Engineer: The target is a bacterial HTH cro/C1-type domain-containing protein: MIEVTVDFMLLKRKMKSKDLAKEIGITPANLSILKTGKAHGVRFDTLSKICKALDCQPGDLLKYVPDDEDKGEDDEK

The starting antibody Fv, numbered sequentially along each chain, is: VH: QVQLVQSGAEVKKPGASVKVSCKAFGYTFTNYQMHWVRQAPGQGLEWVGWIRVITGETNYAQKFQGRVTMTRDTSISTAYMELSRLRSDDTAVYYCAREWMISSPEEIWGQGTMVTVSS VL: DIQMTQSPSSVSASVGDRVTIACRASESVYILLNWYQQRPGKAPQLLIYAASRLASGVPSRFSGSGSGTDFTLTINSLQPEDFATYYCQQEYPTDYTFGGGTKLEIK

Predicted complex (target, then binder):
């Protein structure tokens, strides 16, 4: 799955969620959907604006986290 | 392969200035903030400030306001810290350190630069 | 400025022991607290970031916990290479400050 880490970057850069929303030109409600991982995607232009505002790379905002079923099984123990 | 290489040790008299360099290797210099931290002999760590390498924006510890200047030259991937009006209690090892990020959860430190201030 | 109080200032321990080091901030720093290890004559190395996350290459015998004002570094089974000085450091809100350090010595 993809973990969204925008809240951590907001904390690290000492920026409020509402100020990020204003800077990147989206509503606080739409930013909340993205931050909570409920968005079905993010446009590259929006992602670019977030990276600029938070002085970071896309990998600081989006993290691949393997599911439990992606863990390797023991072969024989 | 990722490393920070600092300029050599300096001996200064009180009232002088010192400029320490920190050259970055093996990563995109403009992607990370750079911190400067000092350590007096036998003492703990003291944060001096940071520079946002992409923009040149700086933030200095209150103790150093008016005496420290942090700059960078992105064409040679080098950060600088200049400390003016030196006093004997500025004698310390000065480190540069690249900030950690979620995508790069390690901090890279330079080897340190000893600055000795004596009469 | 946020003041960081670190305790104890030194501790003597044996290989295999469990050691706990405390760090208290004068105001909430949320989870923006890091732990560093410094061996004599060496630059500091990041151990723990964001209160509890292990930095790259750090052994699992190290752990961090806490949030707000009270934080703990735990070393579960001391190894010879763990005898060093340990610092906490906050990075919230604007100034970054270090604790006074805890020197971990072999008994």
């Amino acid at each position: 799955m993809i973990e969204v880490t925008v809240d951590f970057m907001l904390l690290k850069r000492k920026m409020k969620s509402k100020d990020l929303a204003k800077e990147i030109g989206i509503t606080p409600a739409n930013l909340s959907i993205l931050k909570t991982g409920k968005a079905h995607g993010v446009r590259f232009d929006t992602l670019s604006k977030i990276c600029k505002a938070l002085d970071c790379q896309p990998g600081d905002l989006l993290k691949y986290v393997p599911d439990d079923e992606d863990k390797g099984e023991d072969d024989e123990k | 392969q990722v490393q920070l290489v600092q300029s050599g040790a300096e001996v200064k008299k009180p009232g002088a200035s010192v400029k320490v360099s920190c050259k970055a290797f093996g990563y995109t210099f403009t992607n990370y903030q750079m911190h400067w931290v000092r350590q007096a002999p036998g003492q703990g760590l003291e944060w001096v400030g940071w520079i946002r390498v992409i923009t040149g924006e700086t933030n200095y510890a209150q103790k150093f306001q008016g005496r420290v200047t942090m700059t960078r030259d992105t064409s040679i991937s080098t950060a600088y810290m200049e400390l003016s009006r030196l006093r004997s209690d500025d004698t310390a090892v000065y480190y540069c350190a690249r900030e950690w990020m979620i995508s790069s959860p390690e901090e890279i430190w330079g080897q340190g630069t000893m600055v000795t201030v004596s009469s | 400025d946020i003041q960081m109080t670190q305790s104890p200032s030194s501790v003597s321990a044996s290989v295999g022991d469990r050691v706990t080091i405390a760090c208290r901030a004068s105001e909430s720093v949320y989870i923006l607290l890091n732990w560093y290890q410094q061996r004599p004559g060496k630059a500091p190395q990041l151990l723990i970031y964001a209160a509890s996350r292990l930095a790259s290459g750090v052994p699992s015998r190290f752990s961090g916990s806490g949030s707000g004002t009270d934080f703990t570094l735990t070393i579960n089974s001391l190894q010879p290479e763990d005898f060093a000085t340990y610092y906490c450091q906050q990075e919230y809100p604007t100034d970054y400050t270090f604790g006074g350090g805890t020197k971990l010595e072999i008994k």

Analyst: All structures and outcomes here come from computation, not experiment.

Engineer: After VH E99->D/VH S103->D/VL Y96->L, how well does it bind?

Analyst: Far less well, by prediction, and no reliable pose emerges. Originally, VH E99 forms salt bridges with target K12 and R13, VH S103 hydrogen-bonds to target D60, and VL Y96 to target K14. Aspartate beside D60 may be repelled, but any of the changes could contribute.

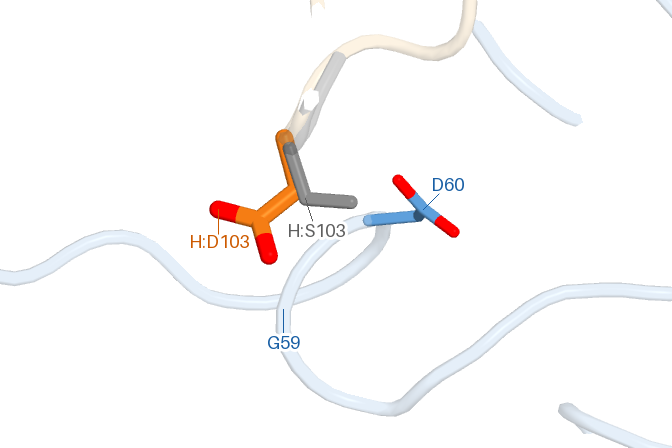
VH S103->D near target G59 and D60, with the old side chain gray, the new orange and target residues blue. Throughout, dashed lines are the polar contacts of just the one model drawn; the text follows the consensus of the predictions, so the two can differ.

Engineer: Does VH R52->H/VH I54->F/VH W100->Y bring stronger binding?

Analyst: No, predicted binding weakens. VH H52 trades a salt bridge with target D55 for a hydrogen bond, VH F54 finds no steady contact, and VH N31 loses its hydrogen bond to target Q57. VH Y100 preserves the tryptophan's contacts, making it a less likely cause.

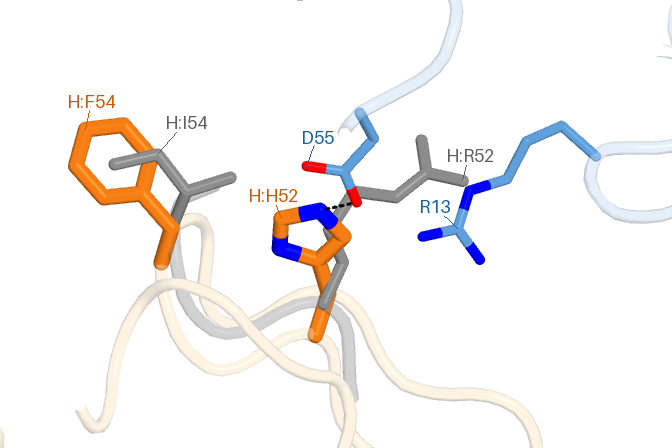
VH R52->H/VH I54->F with target R13 and D55.

Engineer: Does VH M101->L/VL Y30->S make the binder less effective?

Analyst: Yes, it is predicted to be less effective. Leucine keeps the methionine's packing against target M9, K12 and D60, but misses R13 and C56. VL S30 still meets target L11, while VL Y96 loses its bond to target K14. Neither change can be singled out.

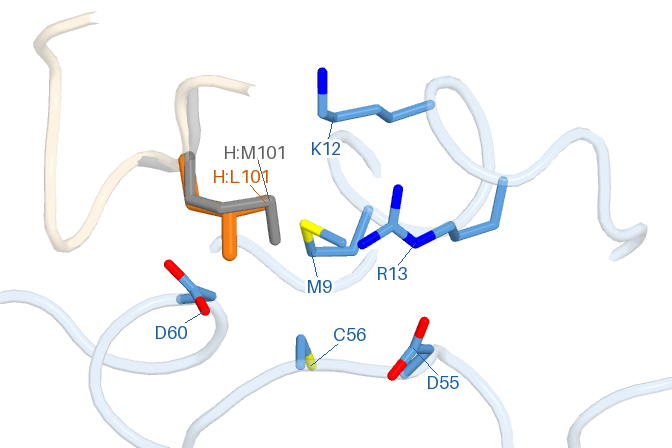
VH M101->L with target M9, K12, R13, C56 and D60.

Engineer: Can you tell me whether VH M101->K/VL P93->Y improves affinity?

Analyst: Predicted affinity drops, and the mutant's placement is uncertain. VL P93 only grazes target K14, whereas VH M101 lies against target K12 and R13, which might repel a lysine.

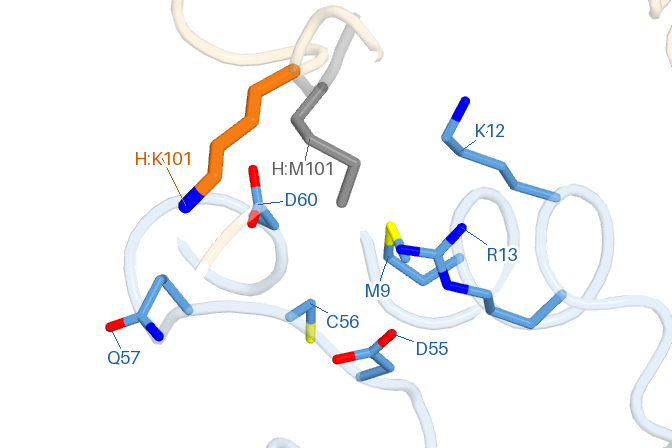
VH M101->K, laid onto the earlier design's pose, with target M9, K12, R13 and D60.

Engineer: Would VL Y30->N/VL I31->P make binding worse or better?

Analyst: Better, by prediction, so this becomes the working design. VL position 31 shifts its packing from target F8 to L11, which VL position 30 releases, and VL Y96 loses its bond to target K14. These contacts don't explain the gain, though proline may stiffen the loop.

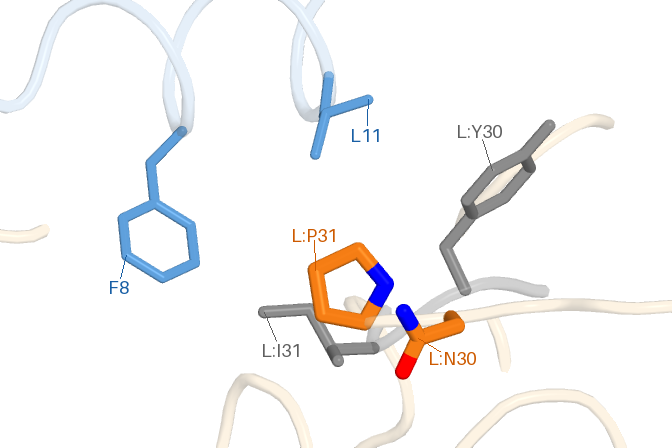
VL Y30->N/VL I31->P with target F8 and L11.

Engineer: If built, would VH M101->Y/VL P93->R beat the working design?

Analyst: It is expected to fall far short, with no dependable pose. A rigid ring may not fit where the flexible methionine nestles among target side chains, and arginine brings positive charge near target K14.

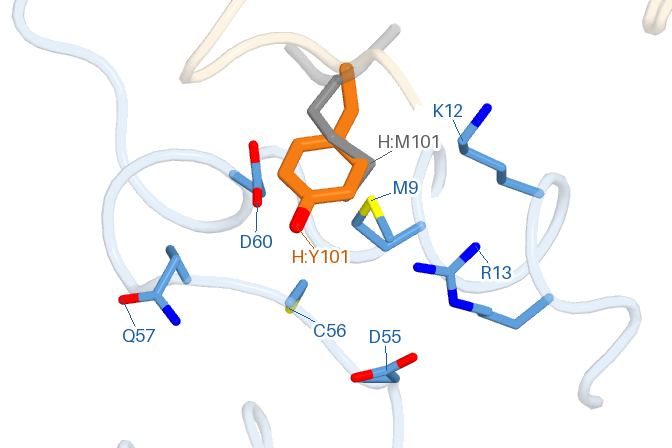
VH M101->Y with target M9, K12, R13 and D60.

Engineer: After VH W100->E/VH I102->F/VL T94->Y, how well does it bind?

Analyst: Much less well, by prediction, and the new contacts can't be assigned. Beforehand, VH W100 makes a backbone hydrogen bond with target K12, VH I102 rests against target T5 and F8, and VL T94 brushes target K14. Altering two central CDR-H3 residues may spoil that loop's fit.

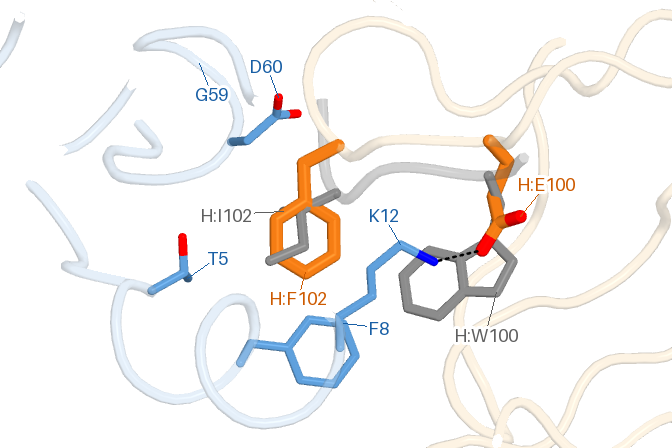
VH W100->E/VH I102->F with target T5, F8, K12 and D60.

Engineer: Does VH Q33->W/VH W100->Y bring stronger binding?

Analyst: Yes, stronger binding is predicted, and both changes join the working design. Where glutamine hardly reaches target R13 and D55, VH W33 lies against the first and hydrogen-bonds to the second. Tryptophan suits such a pair, offering an aromatic face and a hydrogen-bond donor. VH Y100 keeps the backbone bond and regains packing on target F8, although VH N31 loses its hold on target Q57. Either change could carry the gain.

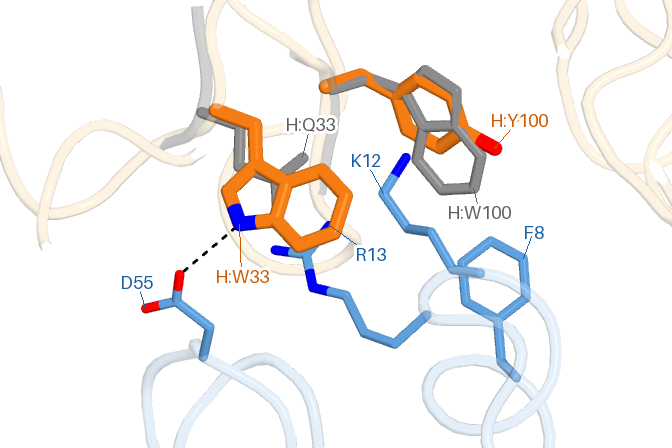
VH Q33->W/VH W100->Y with target F8, K12, R13 and D55.

Engineer: Does VH M101->Q/VL P31->F/VL L32->Y make it less effective?

Analyst: Yes, far less in the predictions, which give no trustworthy pose. Glutamine puts a polar group into the methionine's packing site. Larger rings may also crowd target L11, which both VL residues touch, and F8, which VL L32 touches.

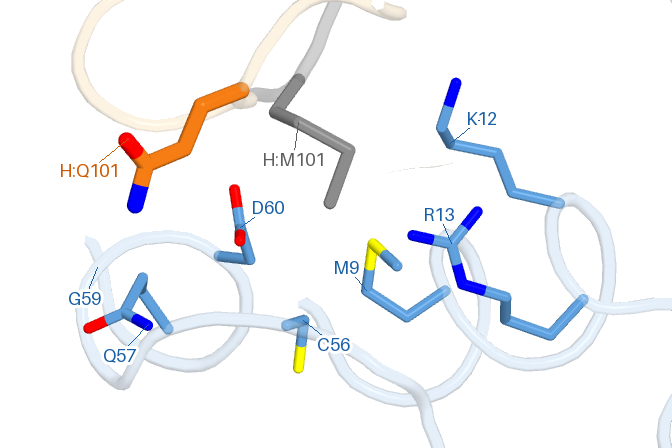
VH M101->Q with target M9, K12, R13 and D60.

Engineer: Can you tell me whether VH N31->P/VH R52->K improves affinity?

Analyst: Computed affinity drops sharply. Proline gains packing against target Q57, but lysine loses the arginine's packing and salt bridge with target D55. That loss could matter, or proline could strain CDR-H1.

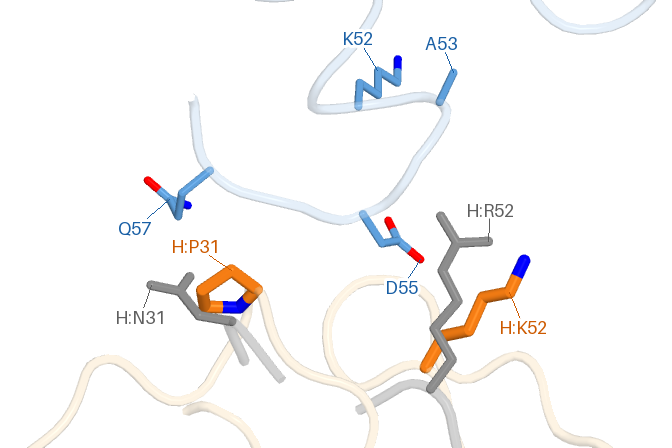
VH N31->P/VH R52->K with target K52, A53, D55 and Q57.

Engineer: Would VH M101->L/VH I102->L/VL P93->A make binding worse or better?

Analyst: Better, as modelled, and all three enter the working design. VH L101 again touches fewer residues than methionine, VH L102 keeps the isoleucine's contacts, and VL A93 only skims target K14. Packing on target K12 passes from VL L32 to VH Y100, and VL Y92 leaves target L11. The contacts offer no clear explanation, but leucine at VH 101 is evidently acceptable in this company.

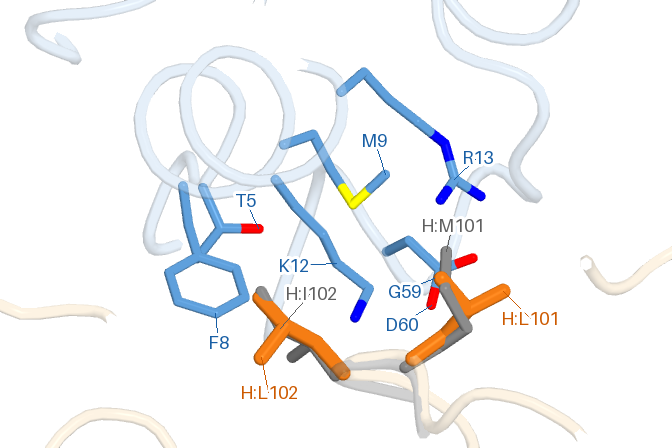
VH M101->L/VH I102->L with target T5, F8, M9, K12 and D60.

Engineer: If built, would VH L102->H/VL E91->D beat the working design?

Analyst: No, it is expected to fall short. VL D91 keeps the glutamate's bonds to target K12 and K14. Histidine still meets target T5 and F8, but VH positions 101 to 103 each lose a contact with target D60, suggesting that it unsettles the loop. VH N31 regains target Q57 without making up the difference.

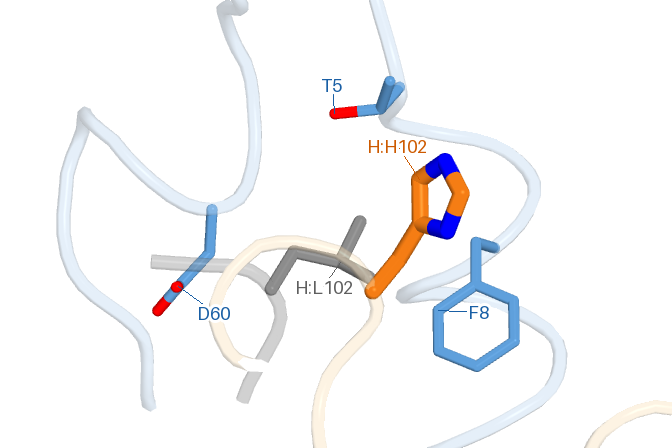
VH L102->H with target T5, F8 and D60.

Engineer: After VH Y32->F/VH R52->K, how well does it bind?

Analyst: About as well, by prediction, so the working design stays. Neither ring at VH 32 makes steady contact. Lysine gives up the salt bridge to target D55 and a hydrogen bond to the backbone of target K52, while VH N31 gains packing on target Q57. This tolerance points toward VH N31->P in the earlier sharp drop, though the backgrounds differ.

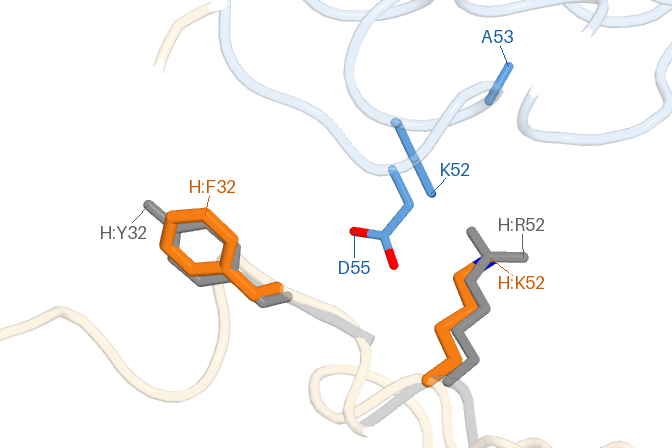
VH Y32->F/VH R52->K with target K52, A53 and D55.

Engineer: Does VH N31->Y/VL L33->V bring stronger binding?

Analyst: No, predicted binding roughly matches the working design, and neither change is kept. Tyrosine turns a glancing contact with target Q57 into packing, apparently to little effect. VL position 33 has no steady contact either way.

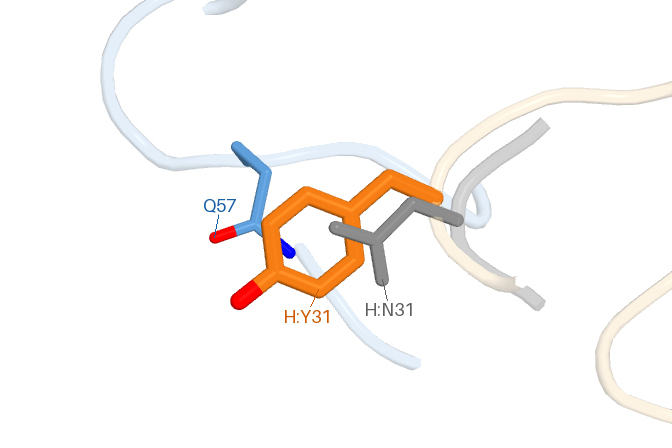
VH N31->Y with target Q57.

Engineer: Does VH Y100->D/VL Y92->R make it less effective?

Analyst: Yes, it is predicted to be far less effective. Aspartate gains a salt bridge to target K12, but VH E99 loses its own, and the tyrosine's packing on target F8 and K12 disappears. VL R92, like its predecessor, hardly reaches target K14, but adds like charge nearby. The new charge pair seems a poor trade for the ring.

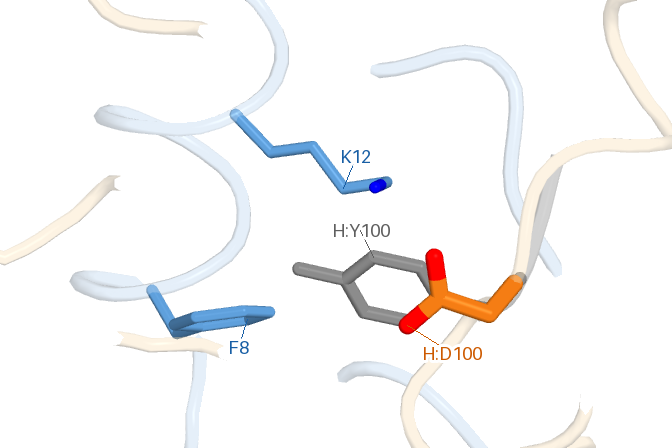
VH Y100->D with target F8 and K12.

Engineer: Which design is best overall?

Analyst: The one carrying VH Q33->W/VH W100->Y/VH M101->L/VH I102->L/VL Y30->N/VL I31->P/VL P93->A. It is predicted to bind far better than the start, with a confidently modelled interface: VH: QVQLVQSGAEVKKPGASVKVSCKAFGYTFTNYWMHWVRQAPGQGLEWVGWIRVITGETNYAQKFQGRVTMTRDTSISTAYMELSRLRSDDTAVYYCAREYLLSSPEEIWGQGTMVTVSS VL: DIQMTQSPSSVSASVGDRVTIACRASESVNPLLNWYQQRPGKAPQLLIYAASRLASGVPSRFSGSGSGTDFTLTINSLQPEDFATYYCQQEYATDYTFGGGTKLEIK

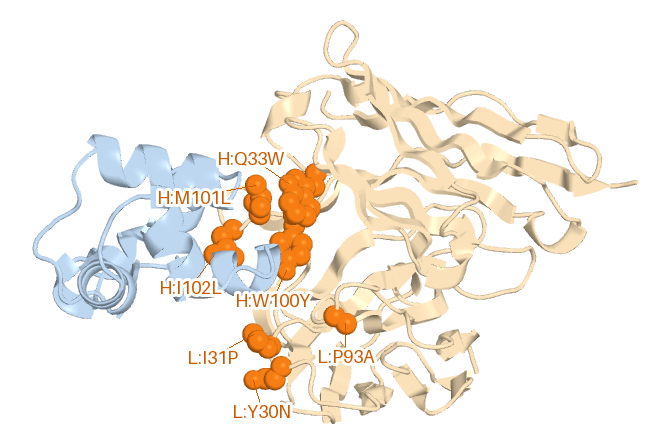
The final complex, with the target pale blue, the binder pale orange and side chains that differ from the start as orange spheres.

Engineer: What does this target want from a binder?

Analyst: The predictions favor a CDR-H3 with an aromatic VH Y100 against target F8 and K12, aliphatic VH L101 and L102 covering target M9, T5 and F8, and a small VH S103 hydrogen-bonding to target D60. Acidic VH E99 and VL E91 engage the target's basic stretch from K12 to K14.

On one flank, VH W33 meets target R13 and D55, and VH R52 pairs with D55, though that salt bridge appears dispensable in one mutant. On the other, compact nonpolar VL P31, L32 and A50 cover target F8 and L11.

The predictions disfavor mutants with acids at VH 100 or 103, charged, polar or aromatic residues at VH 101, rings at VH 102, or arginine near target K14. Since every mutant combines changes, these preferences remain inferences.